# Mutations in a nanobody directed at a PilT domain protein

The target is a PilT protein domain protein from Methanomicrobia.

Target sequence: MILLDTSCLIDFFRGSPEAYSCIKGRSYAVTAISCHEILAGVKRTKAKREEEFFRDFFKEVIVLEYTIEAAEESSSVSASLAALGKPVNALDILIAGTAISEGIRDIHISQFKGSGLKNCIHF

Starting nanobody, numbered sequentially along the chain: EVQLVESGGGLVQPGGSLRLSCAASGFTIRYHFMSWVRQAPGKGLEWVSYIAPLSGGTNYADSVKGRFTISRDNSKNTLYLQMNSLRAEDTASYYCARDGFFSLNFVVWGQGTLVTVSS

Predicted complex (target, then binder):
Amino acid sequence: MILLDTSCLIDFFRGSPEAYSCIKGRSYAVTAISCHEILAGVKRTKAKREEEFFRDFFKEVIVLEYTIEAAEESSSVSASLAALGKPVNALDILIAGTAISEGIRDIHISQFKGSGLKNCIHF
Amino acid sequence: EVQLVESGGGLVQPGGSLRLSCAASGFTIRYHFMSWVRQAPGKGLEWVSYIAPLSGGTNYADSVKGRFTISRDNSKNTLYLQMNSLRAEDTASYYCARDGFFSLNFVVWGQGTLVTVSS
């Protein structure tokens, strides 16, 4: 199973060949954090057709919740990155913690390149 | 209820052109990845092209880049494949297919339309 961050999911629906080849034919999940980011964006722009599309999409895919176990993991990631002096988007940290708490090894989180986190997949 | 019907195949000389159509019913093609796939006689399936939902980003197999163009008309719920500079190696049955978000396999298939490129 591969966990997709928000940017990878957007690239997939834009038709990126790299995102398509990564995702197509694999079991994958998204997080409720990515659902929030996408739905907030389409609501801000009042893109009602896109909003309806993504609501239907989120009903058909595995959407992982942000749990207390995810918070334990994301807080550890946050502290490690702060010690390294690396500014990372707070929501990407929550996505990473969710992935770690679920035992997901195949993740695409571009913000963590060079952070020492394992199982980042870039296409 | 959900159907894909291809048309526009036929016999054409090398260097010629054809436009394939795929009429969709029972669903809205704009909300799906839609693909063209072909099968040459005695060969396996070869993916040709896709068009992404919504904004319609496209991609092509290397064997057809620059010669084939996928498009759709959302008001007619119809997918197209414009095939130019046809070669003998393009001889195949061409299928349109609706993609599943998570599946290795295409979810819905048409019956196919035969394209024969011959002198």

Every structure and every statement about binding that follows comes from computation, with no experimental measurement behind it.

(1) If we introduce p.Gly100Ala/p.Phe102Leu into the starting nanobody, we see looser predicted binding. Both sites lie in CDR3, where the Gly100 backbone hydrogen-bonds to target Lys24 and Phe102 rests against target Tyr28 and Val61. The mutant cannot be placed reliably, so its contacts are unknown. An added methyl group may restrict the loop while the smaller leucine covers less surface, but the effects cannot be separated. The starting design remains the current lead.

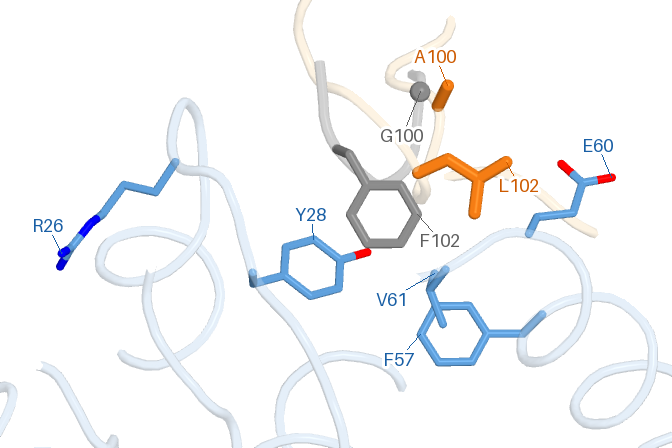
Mutations p.Gly100Ala/p.Phe102Leu near target Tyr28, Phe57 and Val61, with old side chains in gray, new ones in orange and target residues in blue. Only one of the repeated predictions is pictured each time, with dashes for its possible hydrogen bonds; the text counts only contacts that most of the models share.

(2) Against the current lead, the p.Phe33Leu/p.Ser55Asp/p.Asp99Pro mutant loses heavily on predicted affinity and is discarded. In the lead, Phe33 of CDR1 meets target Phe12, Phe13 and Tyr20, while Ser55 of CDR2 only grazes target Phe13 and Arg14. Asp99 of CDR3 forms a hydrogen bond with target Tyr20 and a salt bridge with target Lys24. No dependable model of the mutant complex emerges, but a proline side chain can supply neither polar interaction, which plausibly contributes to the loss.

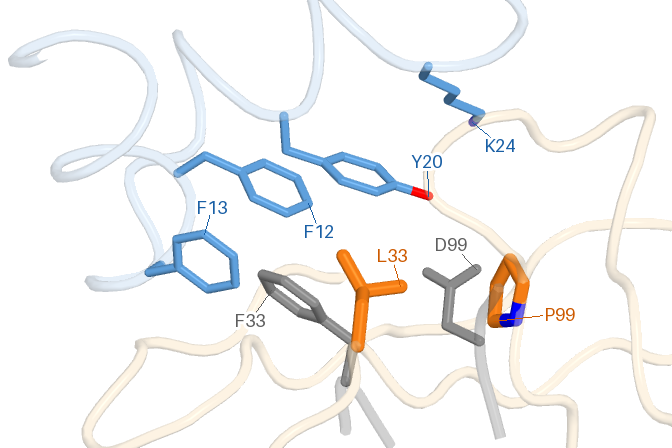
Mutations p.Phe33Leu/p.Asp99Pro with target Phe12, Phe13, Tyr20 and Lys24.

(3) With the current lead as the baseline, p.Ala52Arg/p.Phe101Glu sharply lowers predicted affinity, and neither mutation is kept. Ala52 of CDR2 lies just within reach of target Phe13, Arg14 and Gly15, and Phe101 of CDR3 sits on a hydrophobic patch formed by target Phe13, Phe53 and Phe57. The mutant's position is uncertain. Burying a carboxylate among those rings would probably be costly, and arginine at position 52 could both crowd and repel target Arg14.

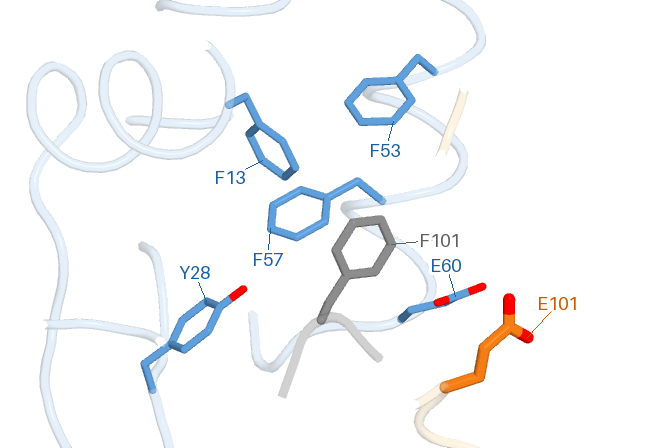
Mutation p.Phe101Glu, laid onto the earlier design's pose, with target Phe13, Phe53 and Phe57.

(4) The binder bearing p.Ala52Phe/p.Ser55Ala/p.Ser103Gln is predicted to engage the target far less tightly than the current lead does. In the lead, the small Ala52 and Ser55 both skim target Phe13 and Arg14, and Ser103 of CDR3 hydrogen-bonds through its backbone to target Lys24. A phenyl ring may not fit where alanine sits, although three simultaneous mutations and an unresolved binding mode leave this a conjecture. The lead is unchanged.

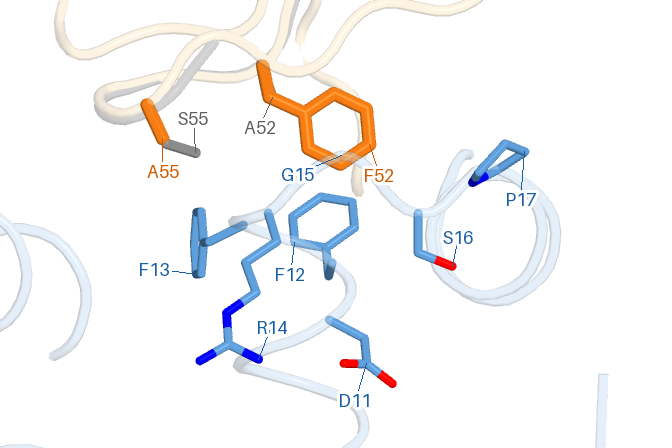
Mutations p.Ala52Phe/p.Ser55Ala, superposed on the earlier design's pose, with target Phe13, Arg14 and Gly15.

(5) The complex between the target and the p.Ala52Gly/p.Asp99Asn mutant is modelled as less tight than that of the current lead, which stays in place. The new contacts cannot be assigned with confidence. Asparagine could in principle keep the hydrogen bond from binder Asp99 to target Tyr20, but it lacks the charge for a salt bridge with target Lys24. Glycine may also loosen CDR2 where Ala52 lightly meets the target.

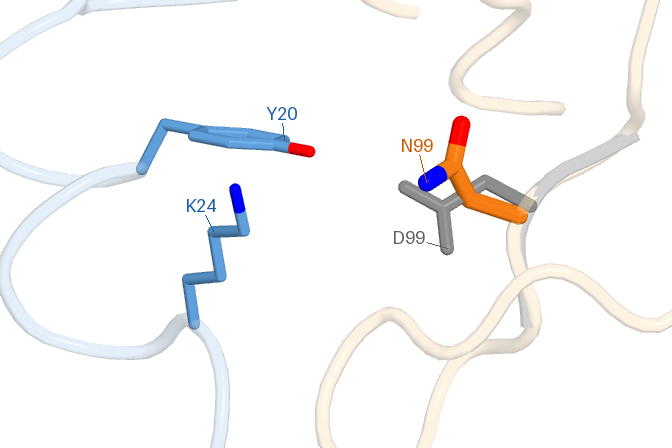
Mutation p.Asp99Asn with target Tyr20 and Lys24.

(6) For p.Leu54Arg/p.Phe101Leu, the computed effect is strongly unfavorable for binding, and the mutant is set aside. Leu54 of CDR2 and Phe101 of CDR3 both lean on target Phe53, with Phe101 also reaching target Phe13 and Phe57. The mutant yields no trustworthy arrangement. Leucine at position 101 preserves hydrophobic character, whereas arginine at position 54 brings a charge to a nonpolar contact, so the latter is the likelier cause, though it is not tested alone.

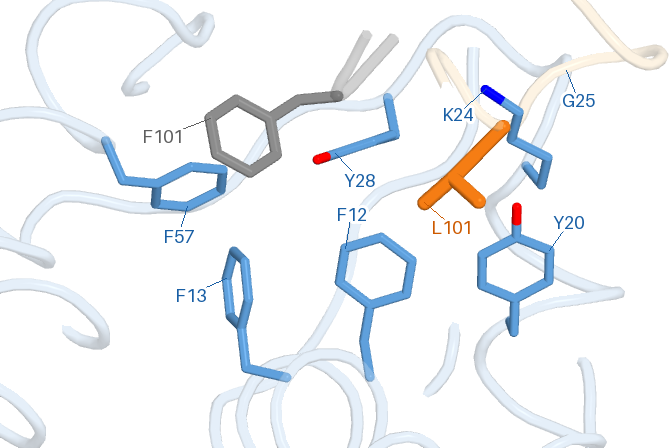
Mutation p.Phe101Leu, laid onto the earlier design's pose, with target Phe13, Tyr28 and Phe57.

(7) If we introduce p.Phe33Arg/p.Ser55Pro, the prediction is looser binding than in the current lead, which is retained. Where this mutant sits is unclear. Arginine is presumably a poor substitute for binder Phe33 among the rings of target Phe12, Phe13 and Tyr20. Binder Ser55 has little contact to lose, but proline could distort the surrounding loop.

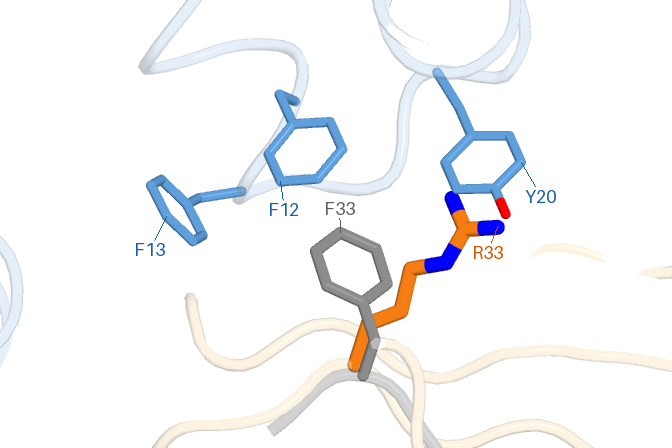
Mutation p.Phe33Arg with target Phe12, Phe13 and Tyr20.

(8) Against the current lead, the p.Tyr31Ser/p.Asp99Glu mutant wins on predicted affinity and becomes the new lead. In CDR1, Ser31 retains only a trace of the contact that Tyr31 makes with target Phe53. Binder Glu99 preserves the hydrogen bond to target Tyr20 and the salt bridge to target Lys24, and also packs against the Tyr20 side chain. Elsewhere, binder Phe101 gains contact with target Glu60. The extra methylene of glutamate may add packing without sacrificing charge, although either mutation could be responsible for the gain.

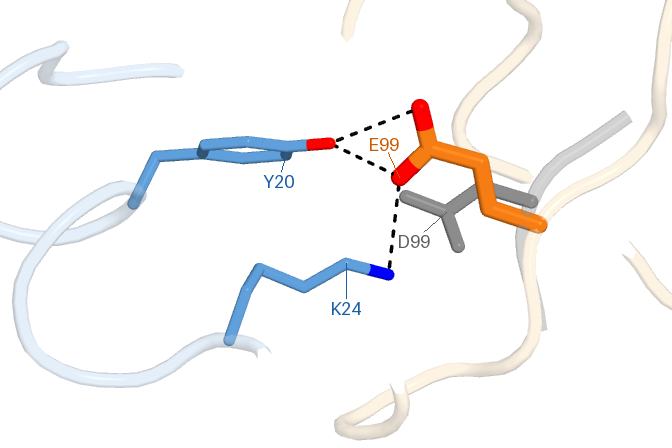
Mutation p.Asp99Glu with target Tyr20 and Lys24.

(9) With the current lead as the baseline, p.Ser55Asp/p.Phe102Tyr leaves predicted affinity about where it is, and the pair is not carried forward. Binder Asp55 turns a glancing contact with target Arg14 into a salt bridge, but lies near the like charge of target Glu50. In this lead, Phe102 nestles among target Leu4, Phe12, Ile23, Tyr28, Phe57 and Val61 and shares a backbone hydrogen bond with target Gly25. Tyr102 instead rests on target Ser27. The new ion pair may offset the lost hydrophobic packing.

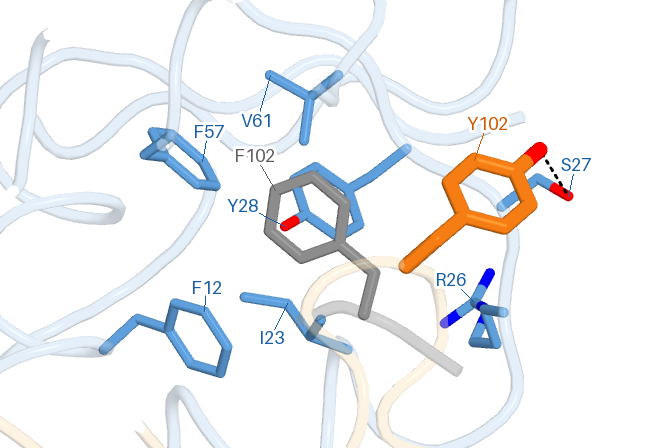
Mutation p.Phe102Tyr with target Phe12, Ile23, Ser27, Tyr28, Phe57 and Val61.

(10) The binder bearing p.Arg30Asp/p.Ser55Glu is expected to engage the target more tightly than the current lead does, and replaces it. Arg30 of CDR1 lies against target Arg49, bringing two positive charges together, whereas Asp30 forms a salt bridge with it. Binder Leu54 also gains packing on target Arg49, and binder Leu104 on target Ile23. Glu55 exchanges the serine's faint contact with target Arg14 for a potentially repulsive position near target Glu50. Charge reversal at position 30 is therefore the more plausible source of the benefit, though it is not isolated.

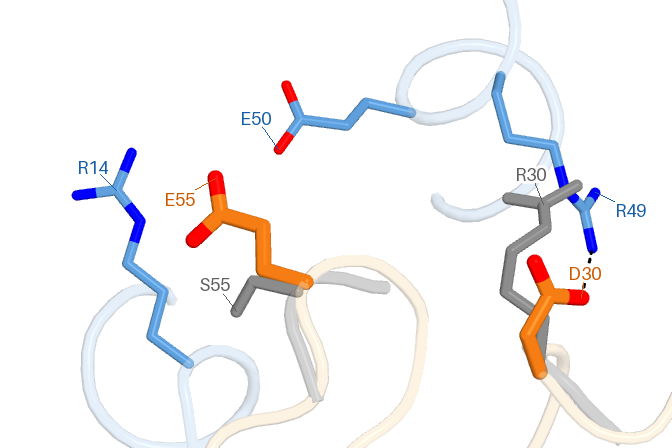
Mutations p.Arg30Asp/p.Ser55Glu with target Arg14, Arg49 and Glu50.

(11) The complex between the target and the p.Ser31Tyr/p.Ala52Gly/p.Pro53Gly mutant is predicted to be less tight than that of the current lead, so the mutant is dropped. Binder Tyr31 packs against target Glu50 and Phe53, but Gly53 gives up the proline's packing on target Phe13 and Phe53, and both glycines merely brush the surface. The nanobody shifts: its His32 reaches target Phe53, its Phe33 trades target Phe13 for Gly15, and its Leu54 gains a backbone hydrogen bond with target Phe13. Binder Tyr50 loses both its hydrogen bond and its packing with target Gly15. Adjacent glycines may leave CDR2 too flexible to hold its original seat.

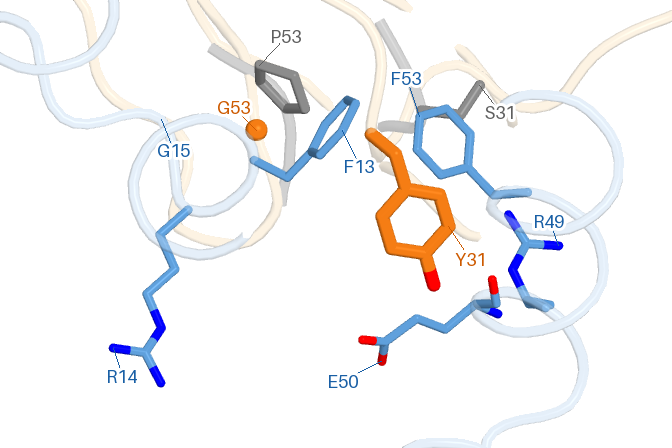
Mutations p.Ser31Tyr/p.Pro53Gly, with the old binder laid onto the new pose, beside target Phe13, Gly15, Glu50 and Phe53.

(12) For p.Phe33Leu/p.Phe101Trp, the modelled effect on binding is unfavorable, and the current lead stands. Binder Leu33 keeps contact with target Phe12 and Tyr20 but no longer reaches Phe13. Trp101 retains the phenylalanine's packing and its backbone hydrogen bond to target Tyr28, and adds target Phe12. Binder Tyr50 gains a hydrogen bond to the backbone of target Ser16. These contacts do not readily explain the decline.

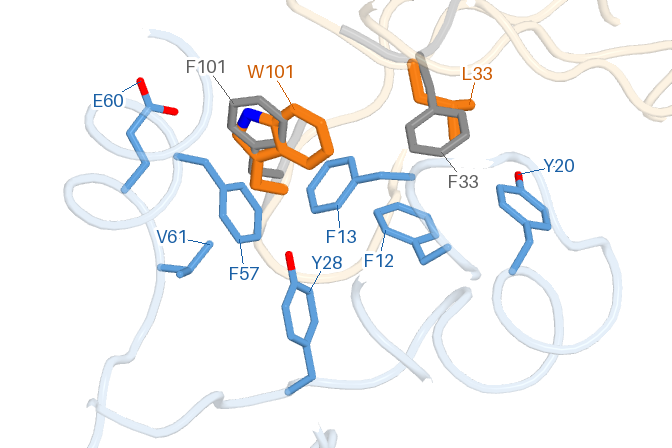
Mutations p.Phe33Leu/p.Phe101Trp with target Phe12, Phe13, Tyr20, Phe53 and Phe57.

(13) If we introduce p.Ser31Asn/p.Phe102Leu/p.Ser103Asn, we see tighter predicted binding than in the current lead, and all three mutations are adopted. Binder Asn31 hydrogen-bonds to target Arg49, which serine scarcely reaches. Phe102 has only marginal contacts in the model of this lead, whereas Leu102 settles on target Val61. Asn103 keeps the backbone hydrogen bond that Ser103 now makes with target Gly25 and adds packing there. Together these gains appear to outweigh the packing lost by binder Phe33, Leu54 and Phe101 on target Phe13, Arg49 and Glu60, respectively.

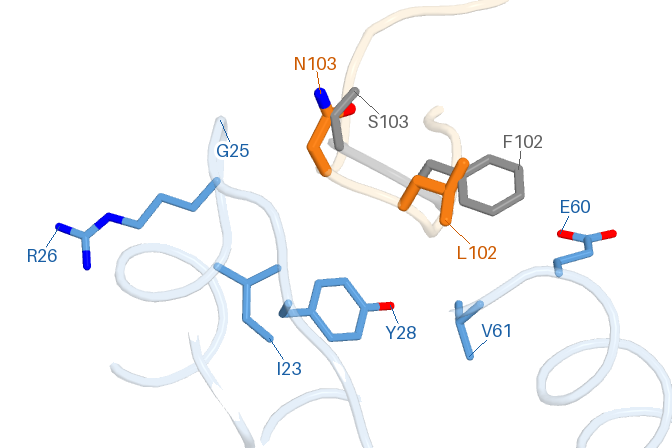
Mutations p.Phe102Leu/p.Ser103Asn with target Gly25, Tyr28 and Val61.

(14) Against the current lead, the p.Phe33Tyr/p.Phe101Leu mutant roughly ties on predicted affinity and is not adopted. Binder Tyr33 maintains the ring contacts with target Phe12 and Tyr20 and adds a hydrogen bond to the Phe12 backbone. Leu101 keeps the backbone hydrogen bond to target Tyr28 and the packing on target Phe57, but loses target Phe13 and Phe53. The polar gain and the nonpolar loss may cancel.

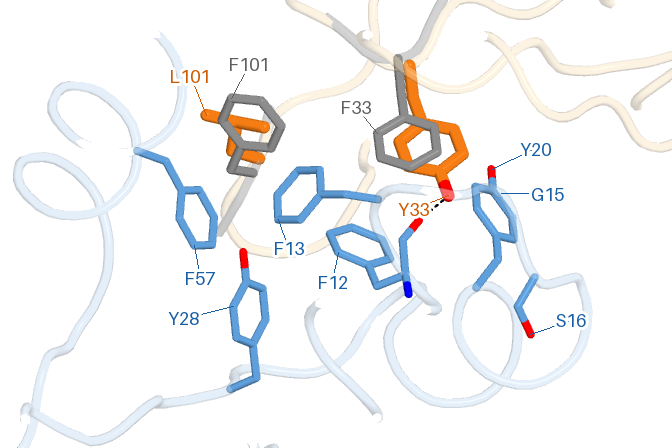
Mutations p.Phe33Tyr/p.Phe101Leu with target Phe12, Phe13, Tyr20, Tyr28 and Phe57.

(15) With the current lead as the baseline, p.Gly100Ser/p.Phe101Leu raises predicted affinity, and the mutant takes the lead. Neither glycine nor serine at binder position 100 makes a persistent target contact. Here Leu101 matches phenylalanine, touching target Phe13, Phe53 and Phe57 and keeping the backbone hydrogen bond to target Tyr28, while binder Asn103 loses its packing on target Gly25. The contacts do not account for the improvement. Serine might favor a loop shape that seats the leucine well, but this is an inference.

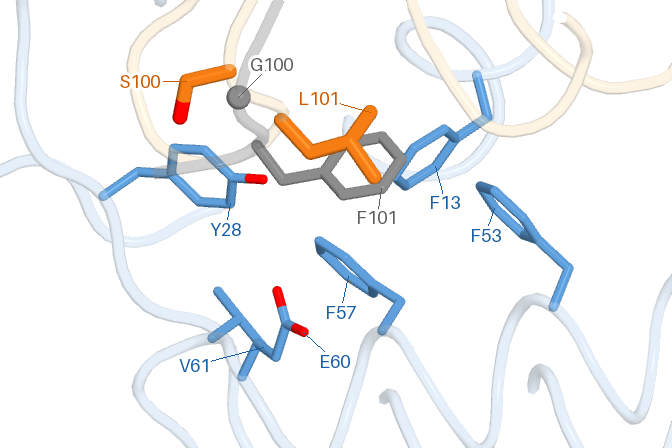
Mutations p.Gly100Ser/p.Phe101Leu with target Phe13, Tyr28, Phe53 and Phe57.

Mutant 15 is the best design overall, with a confidently modelled interface and far better predicted binding than the starting nanobody. Relative to that start, it carries p.Arg30Asp/p.Tyr31Asn/p.Ser55Glu/p.Asp99Glu/p.Gly100Ser/p.Phe101Leu/p.Phe102Leu/p.Ser103Asn.

Final sequence: EVQLVESGGGLVQPGGSLRLSCAASGFTIDNHFMSWVRQAPGKGLEWVSYIAPLEGGTNYADSVKGRFTISRDNSKNTLYLQMNSLRAEDTASYYCARESLLNLNFVVWGQGTLVTVSS

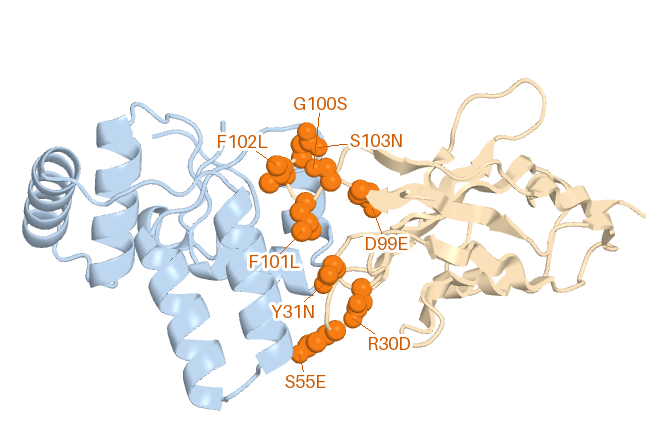
The whole final complex, with the target in pale blue, the binder in pale orange and side chains that differ from the start as orange spheres.

Because every mutant combines mutations, the preferences of individual positions are inferred. The predictions favor a binder that covers the target's aromatic helical surface with hydrophobic side chains. An aromatic ring at binder position 33 suits target Phe12 and Tyr20, and binder Pro53 and Leu54 together cover target Phe13, Phe53 and Phe54. Position 101 fits target Phe13, Phe53 and Phe57 as phenylalanine or, alongside Ser100, as leucine. Binder Leu102 extends this packing to target Val61, and Leu104 to target Phe12, Tyr20 and Ile23.

Around that core, the predictions favor polar partners for the target's basic residues: binder Asp30 and Asn31 for target Arg49, and an acid at position 99, glutamate in the best design, for target Lys24 and the neighboring Tyr20. They also favor keeping the hydrogen bond from binder Tyr50 to target Gly15 and those from the CDR3 backbone to target Lys24, Gly25 and Tyr28. Position 55 tolerates an acid without clearly needing one. The features to avoid, on these predictions, are a positive charge at binder position 30, charged side chains at 33, 54 or 101, loss of the acid at 99, and bulky residues or glycine in place of Ala52, as well as glycine in place of Pro53.